The target is peptide deformylase from Bacillales.

Target sequence: MAIRIIVKDPDPVLREPAMEVTKFNSNLKKLLKDMAETMYDADGVGLAAPQVGISKRVIVVDIGDENGLIEMVNPVIVEEEGEQLGPEGCLSIPNLNGDVMRSDRIVVKGQNSDGETFTVEAQGFLSRAFQHEVDHLNGILFTDLAESVYDISERQKKGGE

Starting minibinder sequence: QTIEESFERLLRFYEEKYGERMNEKIVEKIRRFYEAFKRRAEARGKEMSFRMLYIYADYYVSQ

A model of the two together, with the target as the first chain:
């Protein structure tokens, strides 16, 4: 288990379409574990493999709810419903937040680390997190989509010491 | 300043800015998120960042 370096925009790897995973081996399991620990270390709720310099269709999501950690390989959004406007940030864009329109409810289909297919029905904040991470796999950053973008440097200094 | 004092300051900020929209249910959701992230940071021997807490708070206040 290792903490990996989170690459920052405008690193080109963040703009590459990520490659499908075809081998479900020990290297994939190590990547998933490292990504989860990297996400947790950075106080994140999601991370996509391109953000750690690996151009593969791998994501981890944990918004602190009852679903816990969700590790998903080759995720595809197969249902979308509704709309929500809400705030996002990105570990690869540390000083900016933005308001982004997302589907309110989605169904995401992907594979676990053993290559077994499963689905997640997500709504609200979880749906937002999944859409954000899947976008990373297509080289899309939230700042491409945001209706407004604002600097959060001062907020991060307040109360945080 | 302690992490608990920083969290209390965050709550006061939202209470001052949004008033009645900062009801007990919203505060509870924000607090549960804070506790989850605090546990993650403590397990790793590091200080918690408040960035996601602010995003989470902004999200739920806007509902």
């Amino acid at each position: 288990m290792a903490i990996r370096i989170i690459v920052k925009d405008p690193d080109p790897v963040l703009r590459e379409p990520a490659m499908e995973v075809t081998k479900f081996n020990s290297n994939l399991k190590k990547l998933l574990k490292d990504m989860a620990e990297t996400m947790y270390d950075a106080d994140g709720v999601g991370l996509a493999a391109p953000q750690v310099g690996i151009s593969k269709r791998v994501i981890v999501v944990d918004i602190g709810d009852e679903n816990g950690l969700i590790e998903m390989v080759n995720p595809v959004i197969v249902e979308e419903e509704g709309e929500q406007l809400g705030p996002e940030g990105c570990l690869s864009i540390p000083n900016l937040n933005g308001d982004v329109m997302r589907s309110d409810r989605i169904v995401v289909k992907g594979q676990n680390s053993d290559g077994e297919t499963f689905t997640v029905e997500a709504q609200g904040f979880l749906s937002r997190a999944f859409q954000h991470e899947v976008d990373h796999l297509n080289g899309i950053l939230f700042t491409d989509l945001a209706e407004s973008v604002y600097d959060i440097s001062e907020r991060q200094k307040k109360g945080g010491e | 300043q302690t992490i608990e004092e920083s969290f209390e300051r965050l709550l006061r900020f939202y209470e001052e800015k949004y008033g009645e929209r900062m009801n007990e249910k919203i505060v509870e959701k924000i607090r549960r998120f804070y506790e989850a992230f605090k546990r993650r940071a403590e397990a790793r021997g590091k200080e918690m960042s408040f960035r996601m807490l602010y995003i989470y708070a902004d999200y739920y206040v806007s509902q």

Everything said here about structures and binding comes from computational prediction, not from measurement.

The first design, Met52Phe + Tyr54Trp + Tyr56Phe, leaves predicted affinity about the same. In the binder's third helix, Phe52 keeps the target's Val45 but trades its Phe125 for Gly44, Gly89 and Leu91. Trp54 and Phe56 still lie against target Arg155 and Phe125, respectively, while binder Asp58 loses its salt bridge to Arg155. Gains and losses may cancel, and the starting sequence remains the parent sequence.

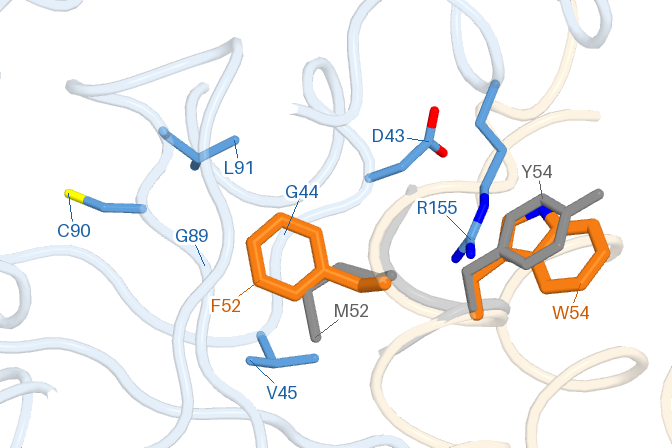
Met52Phe and Tyr54Trp near target Val45, Leu91 and Arg155, with old side chains in gray, new ones in orange and target residues in blue. Dashes in these pictures mark polar contacts in a single prediction; the discussion ignores those that don't recur across predictions.

Lys46Leu + Asp58Tyr + Tyr59Met is predicted to bind far more weakly, and no reliable binding mode emerges. In the parent sequence, loop residue Lys46 touches target Asp41, Asp58 pairs with target Arg155, and Tyr59 hydrogen-bonds to target Gln84 and the Phe125 backbone. The substitutions remove both charges and the tyrosine's ring and hydroxyl at once, so their effects cannot be separated.

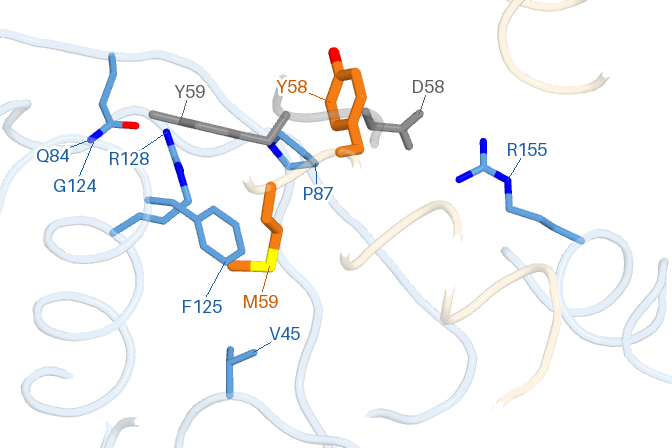
Tyr59Met and Asp58Tyr, overlaid on the parent's pose, near target Gln84, Pro87, Phe125 and Arg155.

Predicted affinity falls steeply with Arg40Leu + Arg44Asn + Asp58Pro, and the binder's placement becomes uncertain. Arg40 and Arg44, on the second helix, normally rest on target Tyr40 and form salt bridges with target Asp62 and Glu37, respectively. Neither replacement can pair with an acid, and proline at 58 may distort the third helix besides giving up the bridge to target Arg155.

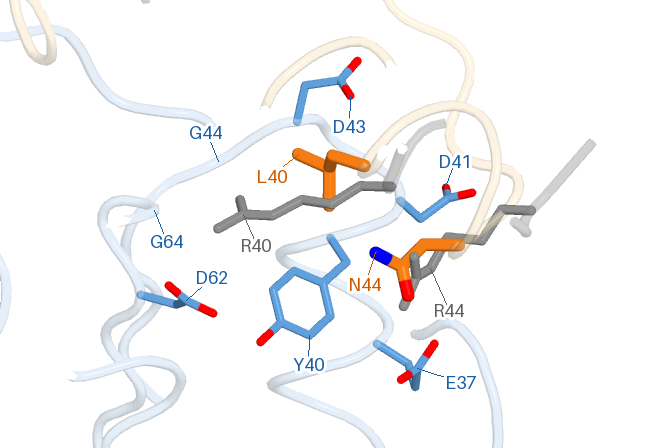
Arg40Leu and Arg44Asn, overlaid on the parent's pose, near target Glu37, Tyr40 and Asp62.

Ile55Phe alone is expected to reduce affinity greatly, leaving no dependable pose. The binder's Ile55 sits among target Pro87, Asn97 and Phe125. A phenyl ring is also hydrophobic, but it is longer and flatter, which suggests that this site is selective for shape.

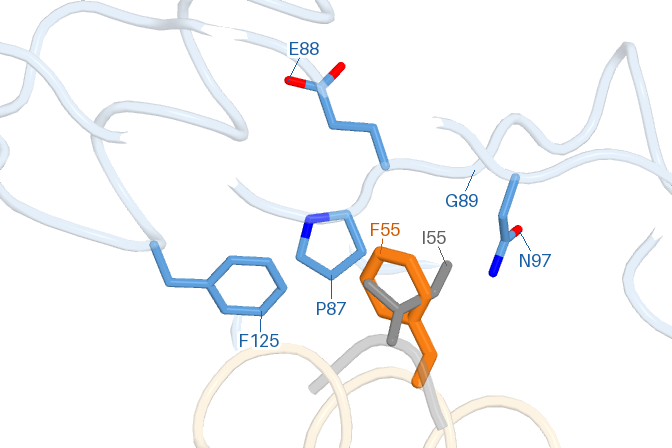
Ile55Phe beside target Pro87, Asn97 and Phe125.

With Arg9Glu, predicted affinity rises. Position 9 is on the binder's first helix, and neither residue makes a lasting contact with the target, so the contacts do not explain the gain. An effect on the binder's overall charge or fold is possible. This design becomes the parent sequence.

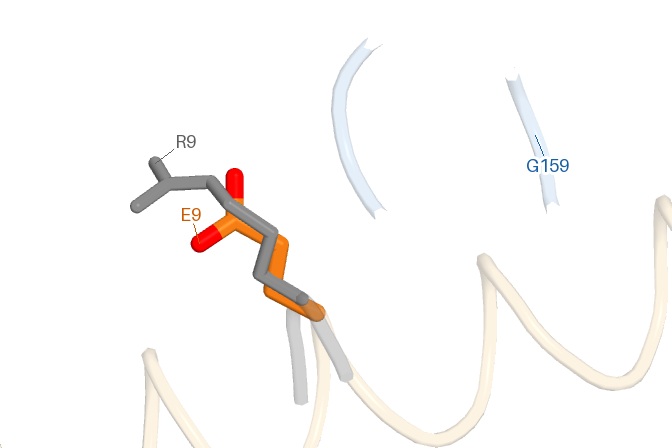
Arg9Glu with target Gly159.

Phe33Gln + Ile55Leu + Tyr56Arg has a much lower predicted affinity and no well-defined pose. In the current parent, binder Phe33 touches target Ile63, while Tyr56 lies against target Val45, Ile63 and Phe125 and hydrogen-bonds to the Ile63 backbone. Glutamine and arginine probably suit this nonpolar patch poorly, and leucine also changes the branching at position 55.

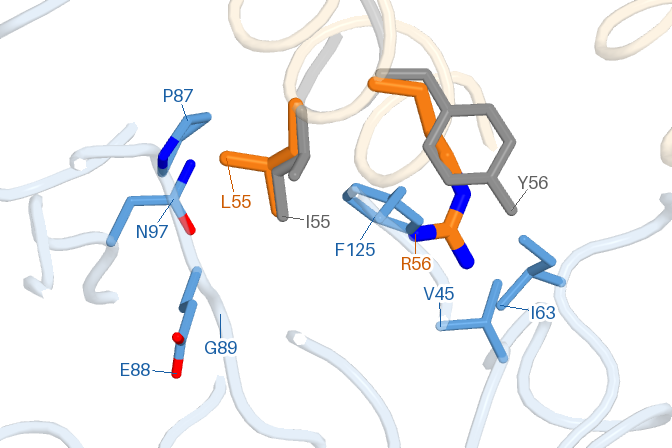
Tyr56Arg and Ile55Leu, overlaid on the parent's pose, near target Val45, Ile63, Pro87 and Phe125.

Tyr14Ala + Ile55Val is also expected to reduce affinity sharply, with the complex left uncertain. Valine is a carbon short of isoleucine and may underfill the space between target Pro87, Asn97 and Phe125. Tyr14, on the first helix, has no persistent target contact, but removing its ring could affect the binder itself. Either substitution may be responsible.

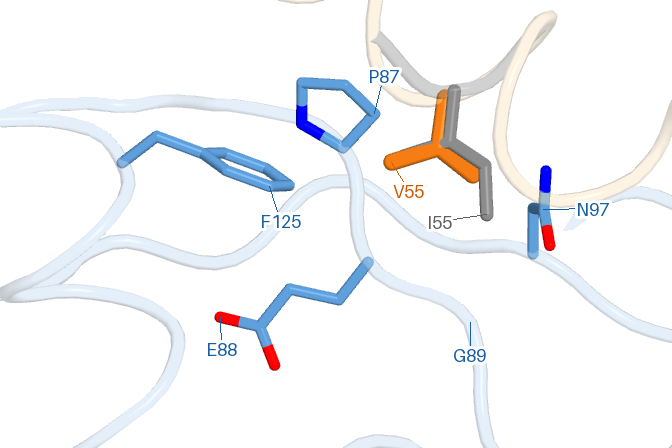
Ile55Val beside target Pro87, Asn97 and Phe125.

Arg40Leu by itself is predicted to bind far more weakly and yields no trustworthy pose. Besides resting on target Tyr40 and pairing with Asp62, the arginine hydrogen-bonds to the backbone of target Gly44 and Asp62. Leucine can offer only nonpolar contact, so this polar network appears essential. This substitution could account for the earlier loss with Arg40Leu + Arg44Asn + Asp58Pro.

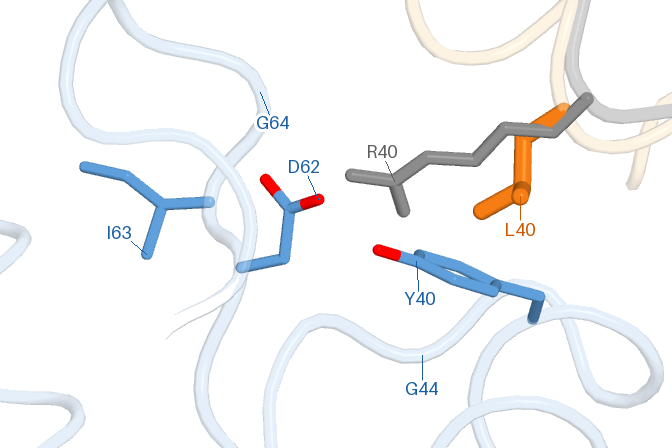
Arg40Leu, overlaid on the parent's pose, near target Tyr40, Gly44 and Asp62.

For Tyr14His + Ala36Asn, predicted affinity is far lower and the binding mode is unresolved. Ala36, on the binder's second helix, only grazes target Gly64. Asparagine is larger and less favorable in a helix, but the design also replaces Tyr14, and the sparse contacts do not show which matters.

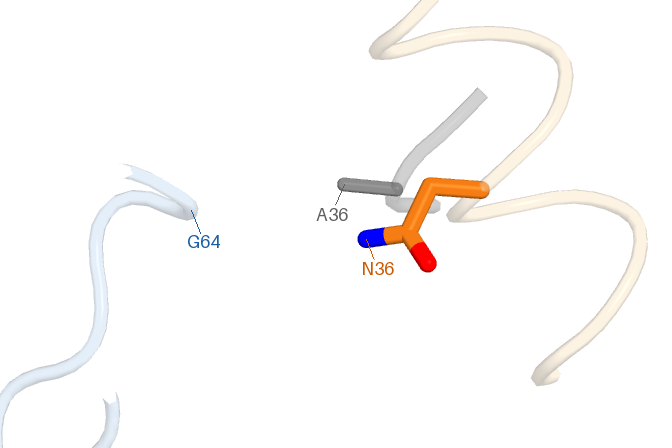
Ala36Asn beside target Gly64.

Tyr14Arg alone makes predicted affinity fall sharply, again without a reliable pose. No stable target contact is removed, so the interface offers no direct explanation. Designs with alanine, histidine and arginine here all fare badly, consistent with the tyrosine supporting the binder's fold, although only arginine is tested alone.

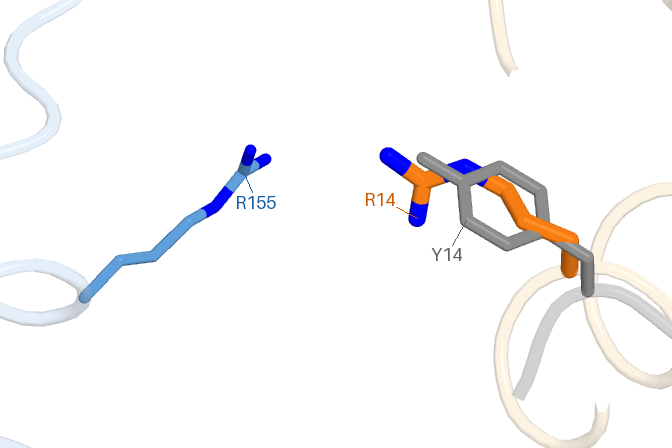
Tyr14Arg with target Arg155.

Phe37Met + Arg51Lys + Tyr59His is predicted to bind much more weakly, and its position on the target is unclear. Binder Arg51 hydrogen-bonds to the backbone of target Cys90, Ile93, Pro94 and Leu96 and lies against Pro94 and Ile152. Lysine keeps the charge but probably cannot reproduce the arginine's spread of hydrogen-bond donors. The design also alters Phe37, which touches target Val45, and shrinks the ring covering target Pro87 and Phe125, so the cause is not isolated.

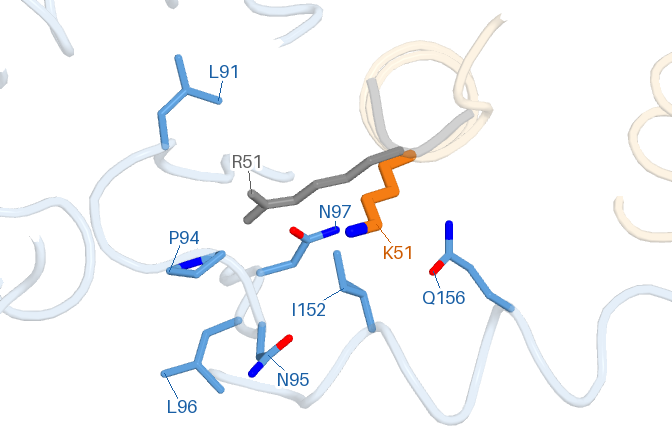
Arg51Lys near target Pro94, Leu96 and Ile152.

Predicted affinity is much lower for Phe37Met + Tyr56Arg, which has no convincing pose either. Both substitutions remove an aromatic ring that touches target Val45. Methionine stays nonpolar, whereas arginine brings a charge to target Val45, Ile63 and Phe125, making it the likelier problem on chemical grounds.

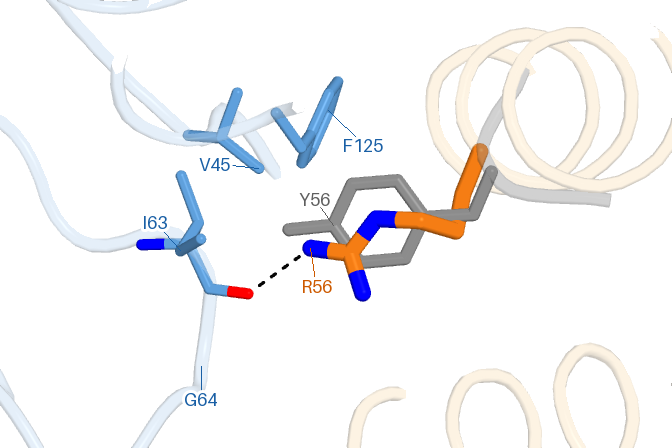
Tyr56Arg near target Val45, Ile63 and Phe125.

Ser6Arg + Tyr59Trp is expected to enhance affinity. Trp59 keeps the hydrogen bond to target Gln84 and the packing against Pro87, Gly124 and Phe125. It loses the bond to the Phe125 backbone but reaches target Arg128, and binder Ile55 now also touches target Glu88. The larger ring plausibly covers this surface better, though first-helix position 6, which has no lasting target contact before or after, may contribute indirectly. Both substitutions join Glu9 in the parent sequence.

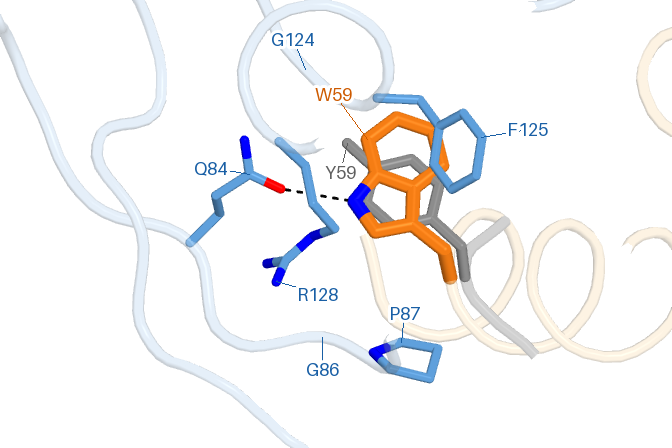
Tyr59Trp near target Gln84, Pro87, Phe125 and Arg128.

Tyr54Asp + Asp58Glu + Ser62Arg is predicted to bind far more weakly. In this parent, Tyr54 has no stable target contact, Asp58 merely brushes target Pro87 and Arg155, and Ser62 grazes target Leu85. Afterwards, Asp54 and Glu58 both pair with Arg155, Glu58 rests on Pro87, and Arg62 pairs with target Asp99. Glu58 also lies close to Asp99, and that repulsion may offset the gains. New salt bridges alone evidently do not ensure a better prediction.

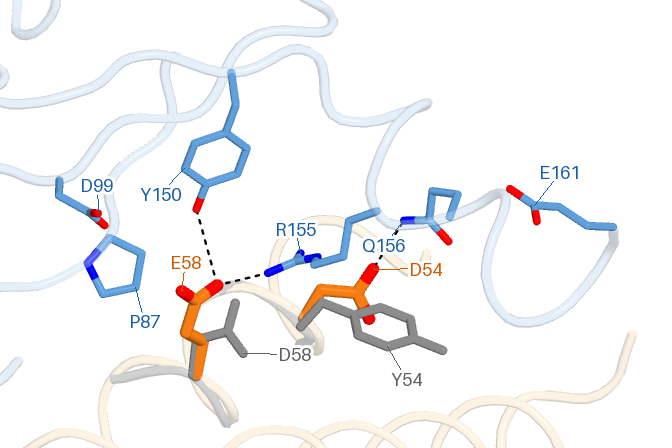
Asp58Glu and Tyr54Asp near target Pro87, Asp99 and Arg155.

With Phe33Trp + Ser49Ala, predicted affinity falls a long way. The ring at position 33 shifts from target Val45 to Ile63, while binder Met52 gains target Phe125 and Ile55 loses target Glu88. Ala49, in the loop before the third helix, preserves both the packing and the backbone hydrogen bond to target Asp43. The bulkier tryptophan may therefore be disturbing how the binder sits.

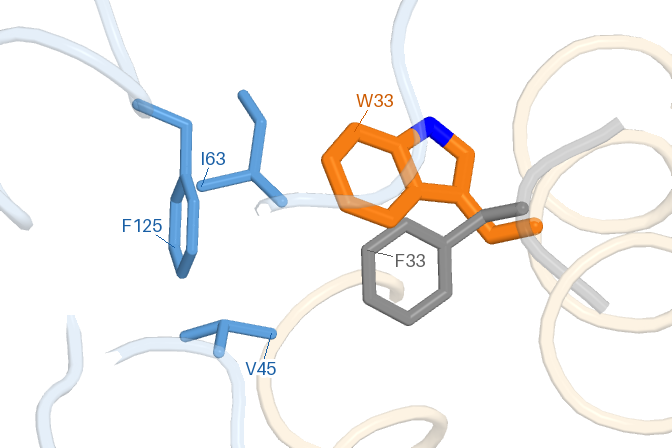
Phe33Trp near target Val45, Ile63 and Phe125.

Phe37Leu + Ser49Ala leaves predicted affinity essentially unchanged. Phe37 lies across target Asp43, Gly44 and Val45, whereas leucine only skims Asp43. Binder Phe33 picks up target Ile63, and Lys46 loses a hydrogen bond to the backbone of target Asp41. Ala49 again holds Asp43, so it seems tolerated, which points to Trp33 as the problem in the preceding design. The parent sequence is kept.

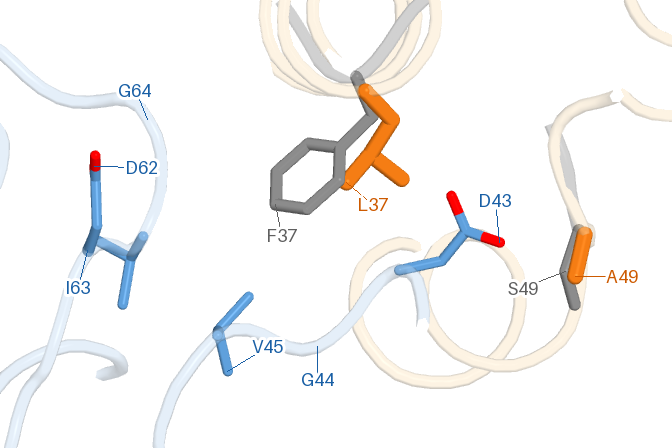
Phe37Leu and Ser49Ala near target Asp43, Gly44 and Val45.

Predicted affinity is higher for Phe37Met + Tyr54Asp + Asp58Glu. Met37 retains only target Asp43 among the phenylalanine's partners, and binder Phe33 gains target Ile63. Asp54 and Glu58 again form salt bridges with target Arg155, and the longer Glu58 rests on Pro87, now without the close approach to Asp99. The same acids fared badly alongside Arg62, which casts suspicion on that residue, although Met37 also differs between the two designs. Methionine's acceptability here likewise points to its companion substitutions in the earlier Phe37Met designs. All three substitutions enter the parent sequence.

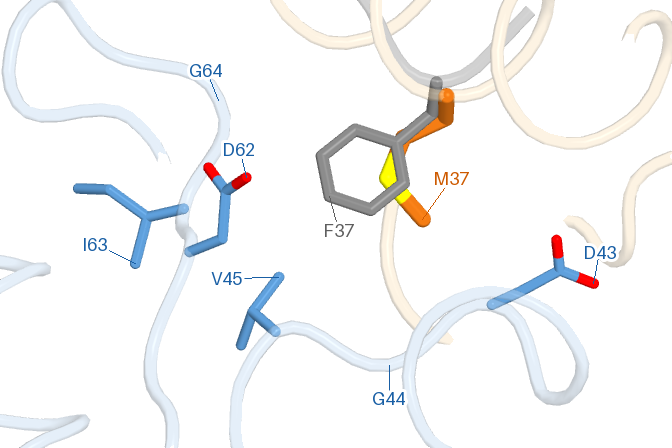
Phe37Met near target Asp43, Gly44 and Val45.

Tyr34Phe is expected to reduce affinity. Neither ring at this second-helix position contacts the target consistently, yet binder Glu58 loses its salt bridge to target Arg155, and binder Lys17 is no longer near that like charge. The hydroxyl may help position the helices, but this is only an inference.

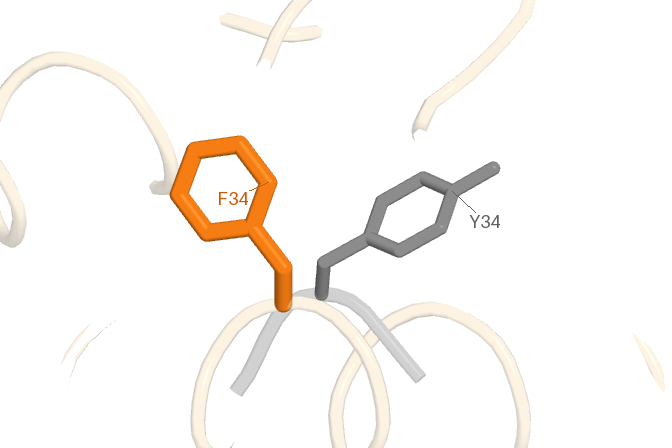
Tyr34Phe, with no target residue near enough to be drawn.

Phe13Tyr + Glu24Pro + Ser62Arg is predicted to bind much more weakly. Tyr13 loses the phenylalanine's faint contact with target Arg155, and position 24, on the second helix, stays off the interface. Arg62 reaches target Pro87 and pairs with Asp99, where serine had no stable contact. Binder Glu58 again ends up near Asp99, and Asp54 loses its bridge to Arg155. Both Arg62 designs thus bring like charges together, though proline could also disturb the fold here.

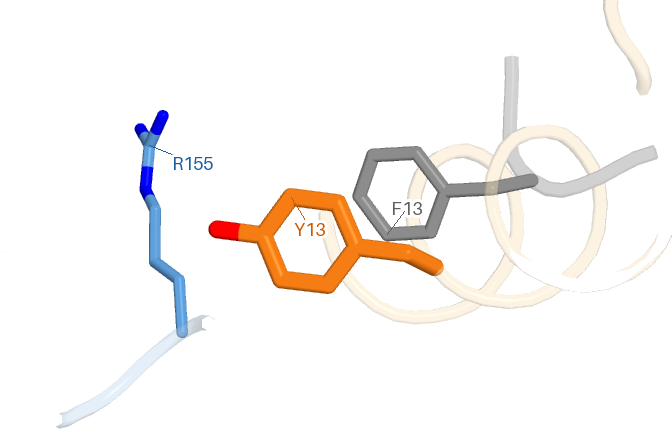
Phe13Tyr with target Arg155.

The best design overall carries Ser6Arg + Arg9Glu + Phe37Met + Tyr54Asp + Asp58Glu + Tyr59Trp. It is predicted to bind far more tightly than the starting sequence, and its interface is modelled with confidence.

Final sequence: QTIEERFEELLRFYEEKYGERMNEKIVEKIRRFYEAMKRRAEARGKEMSFRMLDIYAEWYVSQ

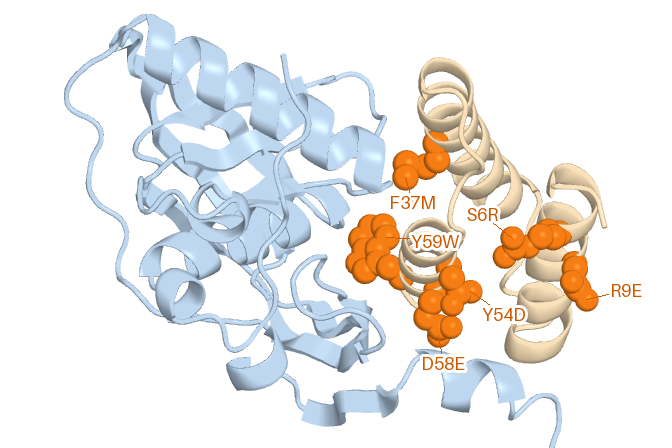
The whole final complex, with the target in pale blue, the binder in pale orange and the side chains that differ from the start as orange spheres.

The predictions favor a binder with a closely fitted nonpolar center: isoleucine at 55 against target Pro87 and Phe125, a large aromatic such as tryptophan at 59, and aromatics at 33 and 56 over target Val45, Ile63 and Phe125. Around this center, they favor Arg40 for target Asp62 and the nearby backbone, and acids at 54 and 58 for target Arg155. Arg44, paired with target Glu37, and Arg51, bonded to the backbone of the target's Cys90 to Leu96 stretch, also look worth keeping, though neither is tested alone. Positions 37 and 49 appear more forgiving. Away from the main interface, the predictions favor Glu9, Tyr34 and Tyr14, the last of which hydrogen-bonds to target Arg155 in the final model.

The clearest predicted penalties come from Leu40, Phe55, Arg14 and, less severely, Phe34. On the weaker evidence of combined substitutions, the predictions also argue against tryptophan at 33 and arginine at 56 or 62.